Redesigning an antibody Fv against a BRCT domain-containing protein

The target is a BRCT domain-containing protein from Agaricales, possibly one domain of it: MYLHFGGYKCTPEQIHALFKARGVELVEGWYTVLANRYLSKENLKARLRSYDYEGHHCFLIVTHKTTTDDSIPSRRGVSFEENDHARSIKAEMGLQDVEFVTTAVYV

The starting antibody Fv, heavy chain then light chain, each numbered sequentially: VH: QVQLQESGPGLVKPSETLSLTCTVSGGSILALGSHLGWIRQPPGKGLEWIGSIDYRRYTSYNPSLKSRVTISVDTSKNQFSLKMNSMTAADTAVYYCARGQEVDLFDDSKVSVPPFRYWGQGTLVTVSS VL: QSALTQPPSVSGAPGQRVAISCTGSSANVGGDFAVHWYQQLPRTAPKLLIYGVKRRPSGVPDRFSGSQSGTSASLVITGLQPEDEADYFCQSGDVELYMRVFGTGTKVTVL

Folding the sequences together gives this model.
Amino acid sequence: MYLHFGGYKCTPEQIHALFKARGVELVEGWYTVLANRYLSKENLKARLRSYDYEGHHCFLIVTHKTTTDDSIPSRRGVSFEENDHARSIKAEMGLQDVEFVTTAVYV
Amino acid sequence: QVQLQESGPGLVKPSETLSLTCTVSGGSILALGSHLGWIRQPPGKGLEWIGSIDYRRYTSYNPSLKSRVTISVDTSKNQFSLKMNSMTAADTAVYYCARGQEVDLFDDSKVSVPPFRYWGQGTLVTVSS
Amino acid sequence: QSALTQPPSVSGAPGQRVAISCTGSSANVGGDFAVHWYQQLPRTAPKLLIYGVKRRPSGVPDRFSGSQSGTSASLVITGLQPEDEADYFCQSGDVELYMRVFGTGTKVTVL
């Protein structure tokens, strides 16, 4: 089973700054927990998850998720585009200079 | 298959330092989203989280133990370690190493610390003269 | 605050339903932290039983279910079997202490 995610790729530094500007001090080792607590309290339909980009530890602000069975190859079977929902999150979170990407993980 | 194995002394004298090592097979200890923990259980009692280290090498510790605990990693041996200073009889317990992964709660209103999916068998450490 | 509250023991006959409560505070269970549950069979390491409130890892029977509301979570075992006799521990994160907090543990006895 493959999980497919679409969202905004951010460095740890970008994530720290983004949430600090919103009054949330992220503690090292607790980034995804604290970020997701804020996103849930604000009723934003986005979640932070860990992301590896070309060997670099990053984060993804996920706006799209779907699953596929093993009959669909992981990274080539699903691509998300920036839709109205993603653009709403982008505007709310201030992600104007942040790349939107699609990724997949096998589970 | 991910497997964990604790190693170290079963007997420690009062005031000395405990050193335990956990060897992980079947997966990298610093894989994306992974969290490595030490948990102890005094005989006949409950579980106590000692501390954890994540894939970015950031540590968190139980505040009641923080002043005497250090967790570290050795990626070349795929191992992580617990060092606990100033041992007393109250520290006699089974010590477990464990590994967890970030979980996706995207559709939920809740957040989570990573659950510990994989556990070592545990090693009894007795603090005695 | 250093442990979530669980009853020390619960019991039931084979085939019955038992429930285990796990009560915390607004810093942990009541602070939107999903509770995890571990089963510890006699003289063995704990095993992840339920995570994220209600999700079962592969291989865990559907007679195990979880729920959570307010500052409390519950593990329910239906169709109780002799092999369910074990200790059960809940776990949550805590945002005031930045730690992982286990429950006090519940021994399930199958009569």

Every structure here is a computed model, and every effect on binding is a prediction drawn from such models, not a measurement.

1. The first variant puts phenylalanine in place of heavy Tyr55, in CDR-H2. It is about as good a predicted binder as the starting design, which stays the template. Tyr55 hydrogen-bonds to target Ser50 and rests against Ser50 and His57. Phe55 keeps both neighbors but loses the hydrogen bond. Nearby, heavy Arg56 gives up its contact with target Pro12 and gains a hydrogen bond to the backbone of Cys58. The tyrosine hydroxyl is probably not essential here.

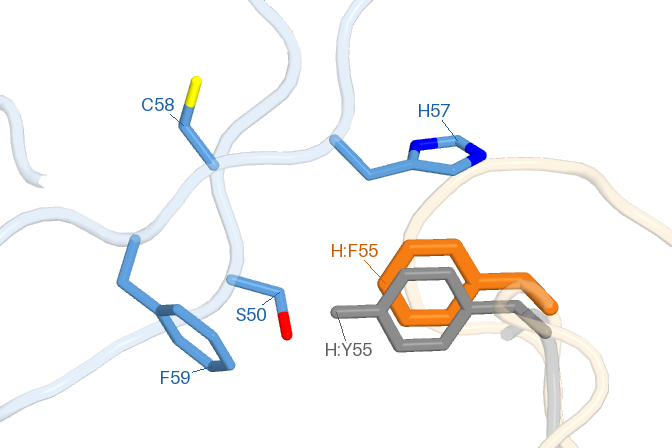
Phenylalanine in place of heavy Tyr55 (orange, with the old side chain in gray), near target Ser50, His57, Cys58 and Phe59 (blue). Dashes in these pictures mark polar contacts in a single prediction; some don't hold up in repeat predictions, and the text doesn't count them.

2. This variant combines serine in place of heavy Tyr55 with leucine in place of heavy Phe106, in CDR-H3. Its predicted binding is again level with the template, which is kept. Ser55 swaps the ring's contacts for hydrogen bonds to target His57, from both its backbone and its side chain. Phe106 lies against target Ala46, Arg47, Val62 and Lys65, whereas Leu106 holds no lasting contact. Heavy Ser109 also loses a backbone hydrogen bond to Ser40. The contacts do not explain why so much loss costs so little, and the two mutations cannot be judged separately.

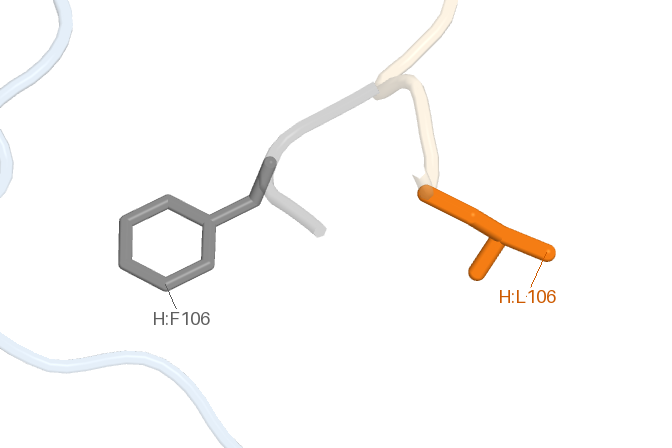
Leucine in place of heavy Phe106, with the old binder laid onto the new pose and no target residue close enough to be drawn.

3. Valine replaces heavy Ser60, toward the end of CDR-H2. The change leaves predicted binding about where it was, and the template stands. Ser60 only grazes target Trp30; Val60 makes similarly light contact with Glu28, Gly29 and Trp30. A modest nonpolar side chain seems to be tolerated here, but without any visible gain.

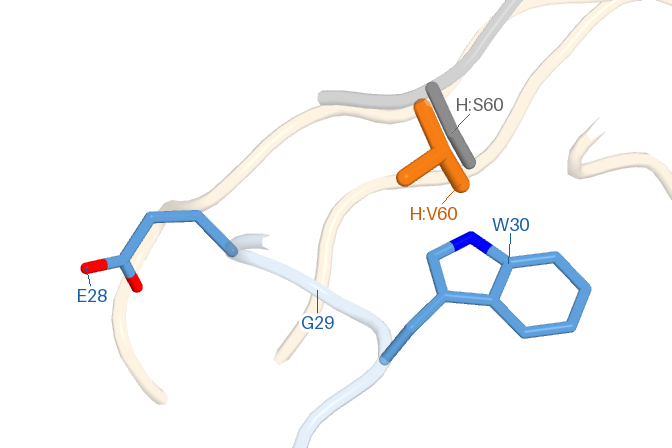
Valine in place of heavy Ser60, near target Glu28, Gly29 and Trp30.

4. Here proline replaces heavy Asp54 and leucine replaces heavy Ser60, both in CDR-H2. The double variant is a far poorer predicted binder, so the template is unchanged. Leu60 settles firmly against target Gly29 and Trp30, while Pro54 loses the faint contact Asp54 had with Gly29. Between them, heavy Tyr55 trades its hydrogen bond and contact with Ser50 for a hydrogen bond to Asp52, and heavy Arg56 leaves Pro12. Proline's rigidity may disturb the loop, but the pair does not show which mutation does the harm.

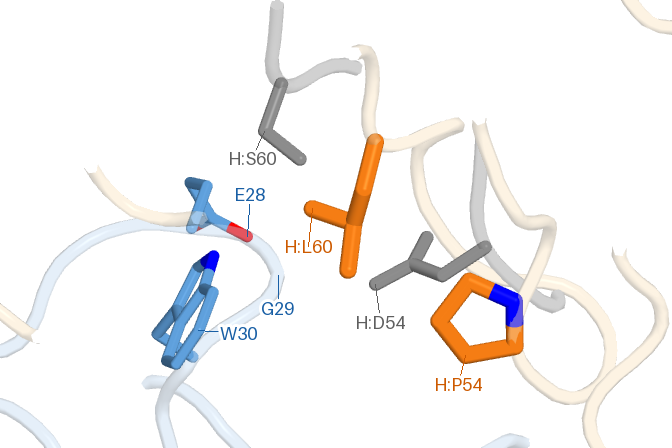
Proline in place of heavy Asp54 and leucine in place of heavy Ser60, near target Glu28, Gly29 and Trp30.

5. Glutamate replaces heavy Val111, in CDR-H3, and tryptophan replaces light Gly31, in CDR-L1. Together they give a poorer predicted binder, and the template is retained. Val111 touches target Asn36 and Arg37; Glu111 keeps Asn36 and forms a salt bridge with Arg47. Trp31 keeps glycine's backbone hydrogen bond to Arg37 and adds contacts with Val33, Leu34 and Arg37. However, the whole binder sits differently: heavy Leu32 loses Tyr51 and Asp52, and heavy Arg56 loses Pro12. Those distant losses may outweigh the local gains, though neither mutation can be blamed alone.

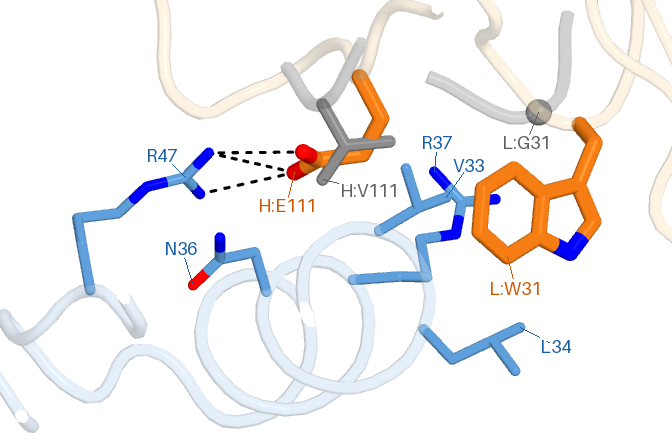
Glutamate in place of heavy Val111 and tryptophan in place of light Gly31, near target Val33, Leu34, Asn36, Arg37 and Arg47.

6. Leucine takes the place of heavy Lys110, in CDR-H3. This variant is a better predicted binder and becomes the new template. Lys110 has no lasting contact with the target, and Leu110 only skims Ser40 and Arg47. Heavy Asp104 even loses its packing against Lys65. Since the new contacts are so slight, a likely reason is the removal of a positive charge close to the target's own positively charged Arg47.

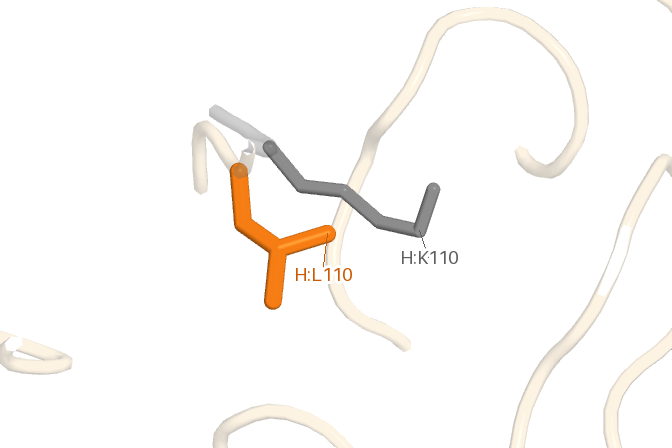
Leucine in place of heavy Lys110, with no target residue close enough to be drawn.

7. Asparagine replaces heavy Tyr55 and glutamate replaces heavy Asp108, in CDR-H3. The result is a far poorer predicted binder than the template, which remains in place. Asn55 hydrogen-bonds to target His57 and touches it, but loses Ser50. Asp108 has backbone hydrogen bonds to Ser40 and Arg47 and salt bridges with Arg47 and Lys65; Glu108 keeps none of these. Heavy Asp104 regains contact with Lys65. Glutamate has the same charge but is longer, which may not suit this tight network, although Asn55 could share the blame.

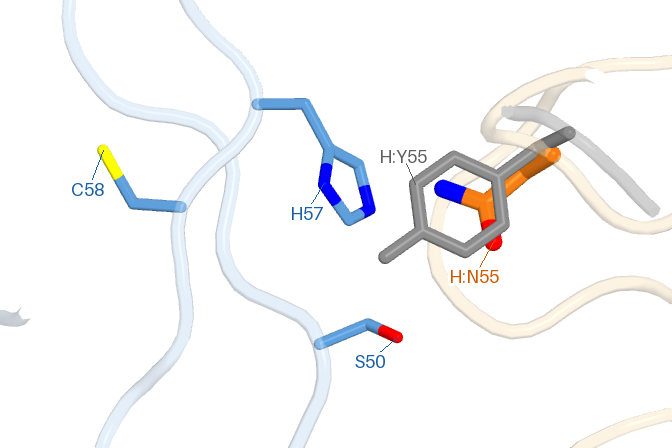
Asparagine in place of heavy Tyr55, near target Ser50, His57 and Cys58.

8. Tryptophan replaces light Tyr98, in CDR-L3. It is a poorer predicted binder, and the template carries on. Both side chains lie against target Val27, Trp30 and Leu34, so the local contacts look alike. The one recorded loss is heavy Arg56's contact with His57. The larger ring may fit less comfortably, but the contacts do not settle the matter.

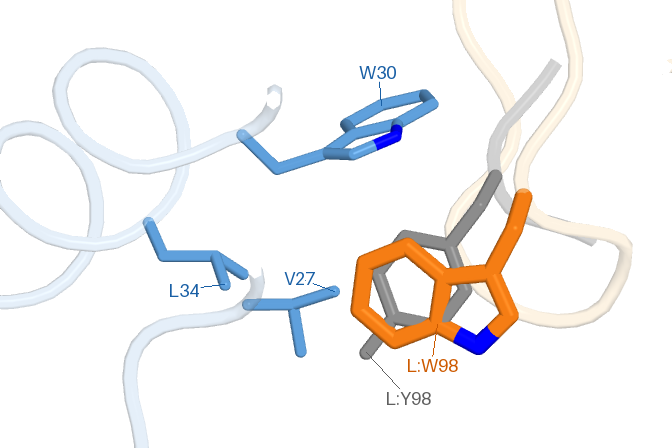
Tryptophan in place of light Tyr98, near target Val27, Trp30 and Leu34.

9. Tyrosine replaces heavy Leu32, in CDR-H1. Predicted binding is poorer, and the template does not change. Leu32 nestles against target Ser50, Tyr51 and Asp52. Tyr32 instead hydrogen-bonds to the backbone of Ser50 and reaches Val105. Elsewhere, target Tyr31, Glu28 and Leu34 each gain a contact, but heavy Tyr55 loses its hydrogen bond to Ser50 and heavy Glu102 loses one to that residue's backbone. A compact, nonpolar side chain probably suits this spot better than a larger, more polar one.

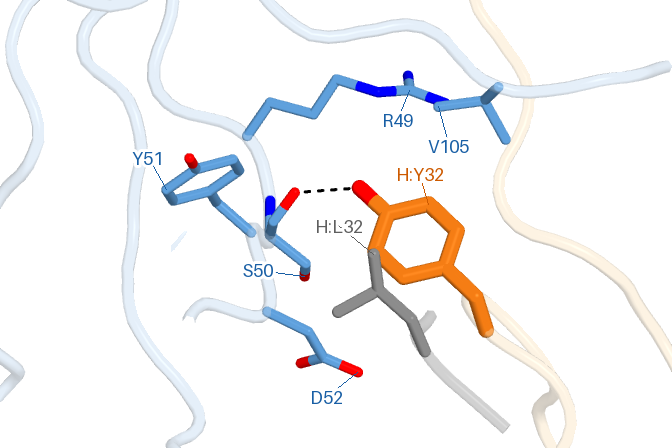
Tyrosine in place of heavy Leu32, near target Arg49, Ser50, Tyr51, Asp52 and Val105.

10. Methionine replaces heavy Arg56, in CDR-H2. The variant and the template are about equal as predicted binders, so the template stays. Arg56 rests against target His57 and Phe59; Met56 keeps Phe59 and exchanges His57 for Pro12. Farther away, heavy Asp104 switches its salt bridge from Lys65 to Arg49 and touches Leu3, while heavy Tyr58 reaches Tyr31. Arginine's charge does not appear to be essential at this position.

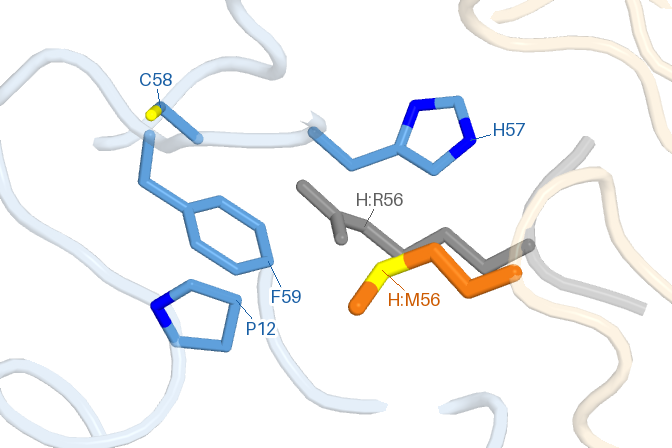
Methionine in place of heavy Arg56, near target Pro12, His57, Cys58 and Phe59.

11. Tyrosine replaces heavy Ser60, in CDR-H2. This is a far poorer predicted binder, and the template is kept. In place of serine's light touch on target Trp30, Tyr60 lies against Gly29 and Trp30 and hydrogen-bonds to the backbone of Gly29. Heavy Val111 gains Val33, but light Tyr98 loses Leu34. The added bulk may crowd this part of the interface, making the extra local contacts a poor bargain.

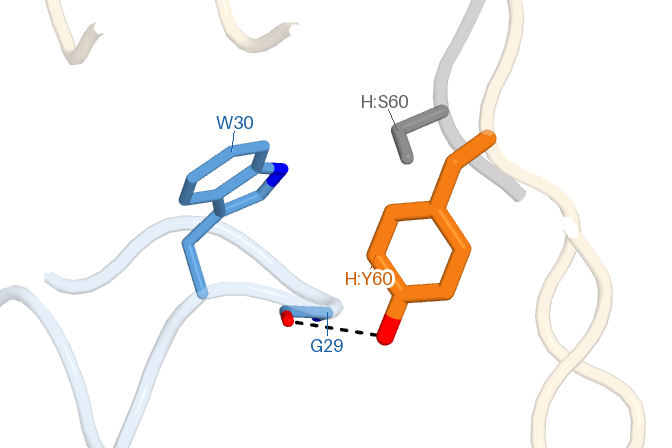
Tyrosine in place of heavy Ser60, near target Gly29 and Trp30.

12. Valine replaces light Asp94, in CDR-L3. It is a better predicted binder and becomes the template. Asp94 has only a glancing contact with target Trp30, and Val94 has no lasting one. Elsewhere, heavy Asp104 gains contact with Lys65 and heavy Phe106 with Thr63, while light Phe33 loses Trp30. One plausible reason is the removal of a charge that has no partner on the target.

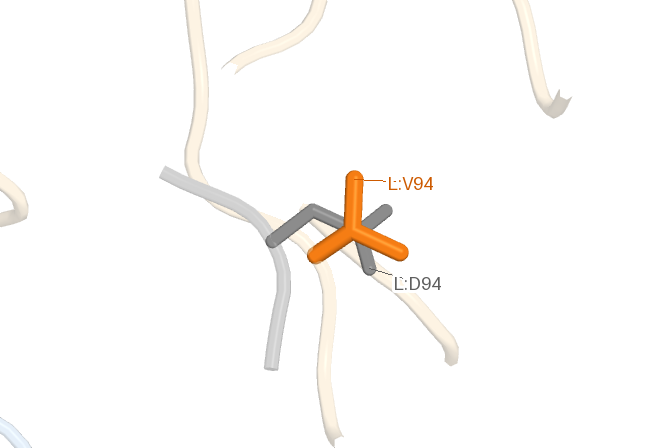
Valine in place of light Asp94, with no target residue close enough to be drawn.

13. Aspartate replaces light Val95, in CDR-L3. The variant is a poorer predicted binder, leaving the template as it is. Val95 lies against target Arg37, and Asp95 forms a salt bridge with that same residue. Heavy Glu102 also gains a hydrogen bond to Thr32, and light Phe33 regains Trp30. Despite these gains the prediction falls, perhaps because placing a charge here costs more than the salt bridge returns.

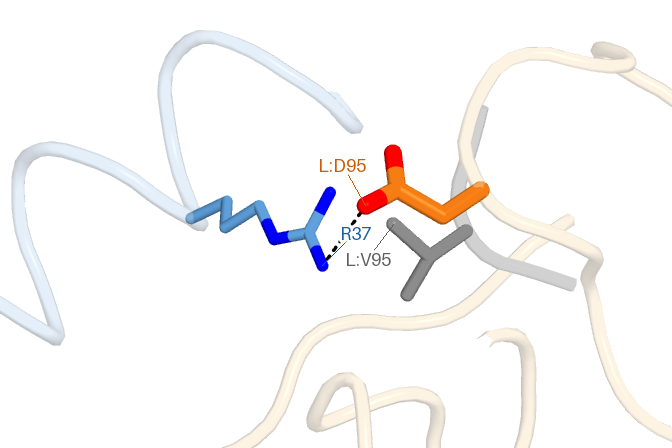
Aspartate in place of light Val95, near target Arg37.

14. Tyrosine replaces light Gly31, in CDR-L1. Predicted binding is about the same, and the template is not replaced. Gly31 makes a backbone hydrogen bond to target Arg37; Tyr31 loses it and finds no lasting contact of its own. That hydrogen bond is therefore probably a minor contributor.

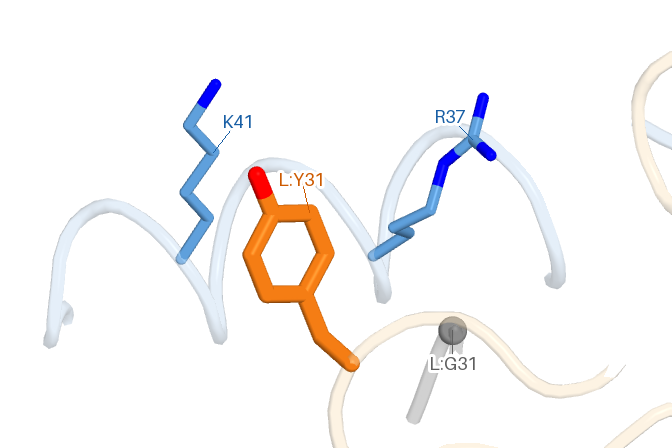
Tyrosine in place of light Gly31, near target Arg37 and Lys41.

15. Tyrosine replaces heavy Gly33, in CDR-H1, and alanine replaces light Met99, in CDR-L3. The pair makes a far poorer predicted binder, and the template holds. Gly33 just meets target Ser50, whereas Tyr33 covers Ser50, Tyr51 and Val105 and hydrogen-bonds to the backbone of Asp52. Ala99 touches Trp30 as lightly as Met99 does. Light Asn28 and Asp32 gain polar contacts with Arg37, but heavy Leu32 loses Ser50 and Tyr51, and heavy Tyr55 loses its hydrogen bond to Ser50. The bulky Tyr33 may be displacing its neighbors, though the test does not isolate it.

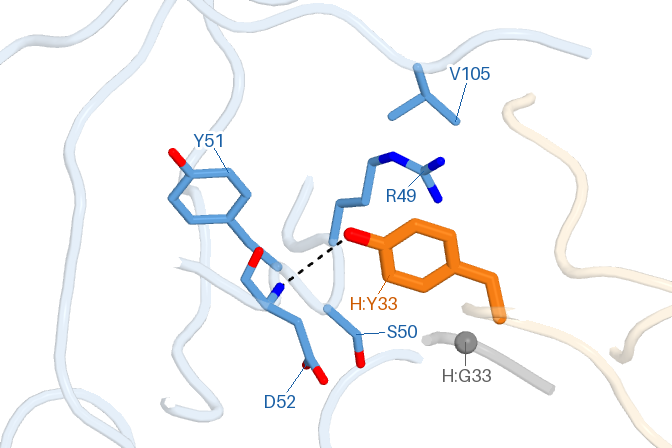
Tyrosine in place of heavy Gly33, near target Arg49, Ser50, Tyr51, Asp52 and Val105.

16. Asparagine replaces heavy Ser109, in CDR-H3, and tryptophan replaces light Arg100, in CDR-L3. This variant is a better predicted binder and is the new template. Ser109 has a backbone hydrogen bond to target Ser40; Asn109 makes backbone hydrogen bonds to Ser40 and Arg47, and its side chain adds one to Lys45. Arg100 has no lasting contact, while Trp100 lies against Trp30. Heavy Ser60 and Phe106 also gain contacts, and heavy Asp108 loses its backbone hydrogen bond to Arg47. Polar reach on one side and an aromatic pairing on the other both make sense, but their shares are unknown.

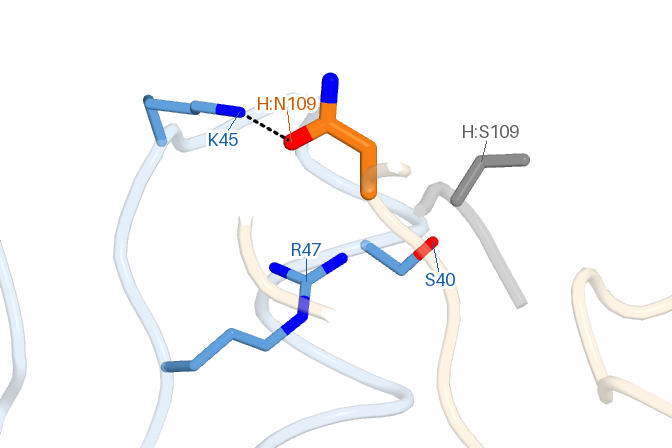
Asparagine in place of heavy Ser109, near target Ser40, Lys45 and Arg47.

17. Asparagine replaces heavy Leu32, in CDR-H1. It is a poorer predicted binder, so the template stands. Asn32 still touches target Ser50, Tyr51 and Asp52, as Leu32 does, and adds a side-chain hydrogen bond to the backbone of Ser50. Farther off, heavy Asp107 loses a backbone hydrogen bond to Lys45, light Val95 loses Leu34, and light Glu96 loses its salt bridge with Arg37. A polar side chain again seems less suited to this spot than leucine.

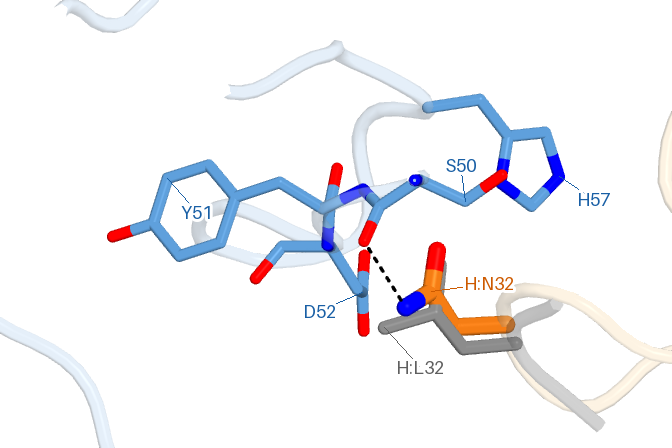
Asparagine in place of heavy Leu32, near target Ser50, Tyr51, Asp52 and His57.

The best design overall carries heavy Leu110 and Asn109 with light Val94 and Trp100, and is a far better predicted binder than the starting design: VH: QVQLQESGPGLVKPSETLSLTCTVSGGSILALGSHLGWIRQPPGKGLEWIGSIDYRRYTSYNPSLKSRVTISVDTSKNQFSLKMNSMTAADTAVYYCARGQEVDLFDDNLVSVPPFRYWGQGTLVTVSS VL: QSALTQPPSVSGAPGQRVAISCTGSSANVGGDFAVHWYQQLPRTAPKLLIYGVKRRPSGVPDRFSGSQSGTSASLVITGLQPEDEADYFCQSGVVELYMWVFGTGTKVTVL

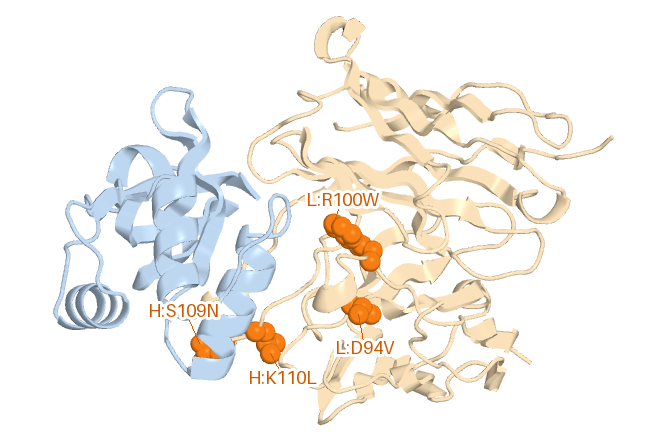
The whole final complex, with the target in pale blue, the binder in pale orange and the side chains that differ from the start as orange spheres.

What does this target want from a binder? At heavy 32, facing target Ser50, Tyr51 and Asp52, the predictions favor leucine over both tyrosine and asparagine, even though each of those adds a hydrogen bond. At light 95, against Arg37, they favor valine over a salt-bridging aspartate. At light 98, near Trp30, they favor tyrosine over tryptophan.

Around target Ser40, Lys45 and Arg47, the predictions favor leucine over lysine at heavy 110, and asparagine at heavy 109 is promising, though it was tested only alongside light Trp100. That tryptophan, set against target Trp30, carries the same doubt. Light 94 does better with valine than with aspartate.

Other positions are more forgiving. Heavy 55 accepts phenylalanine, and heavy 56 accepts methionine, with little predicted change. Heavy 60 should stay small: valine is tolerated, tyrosine is strongly disfavored, and leucine did badly in company with a proline. It also seems wise to avoid tyrosine at heavy 33 and glutamate at heavy 108, though each was tested only as part of a pair. The broader lesson is that a new contact is not enough: in these predictions, it helps only if the surrounding interface can accommodate it.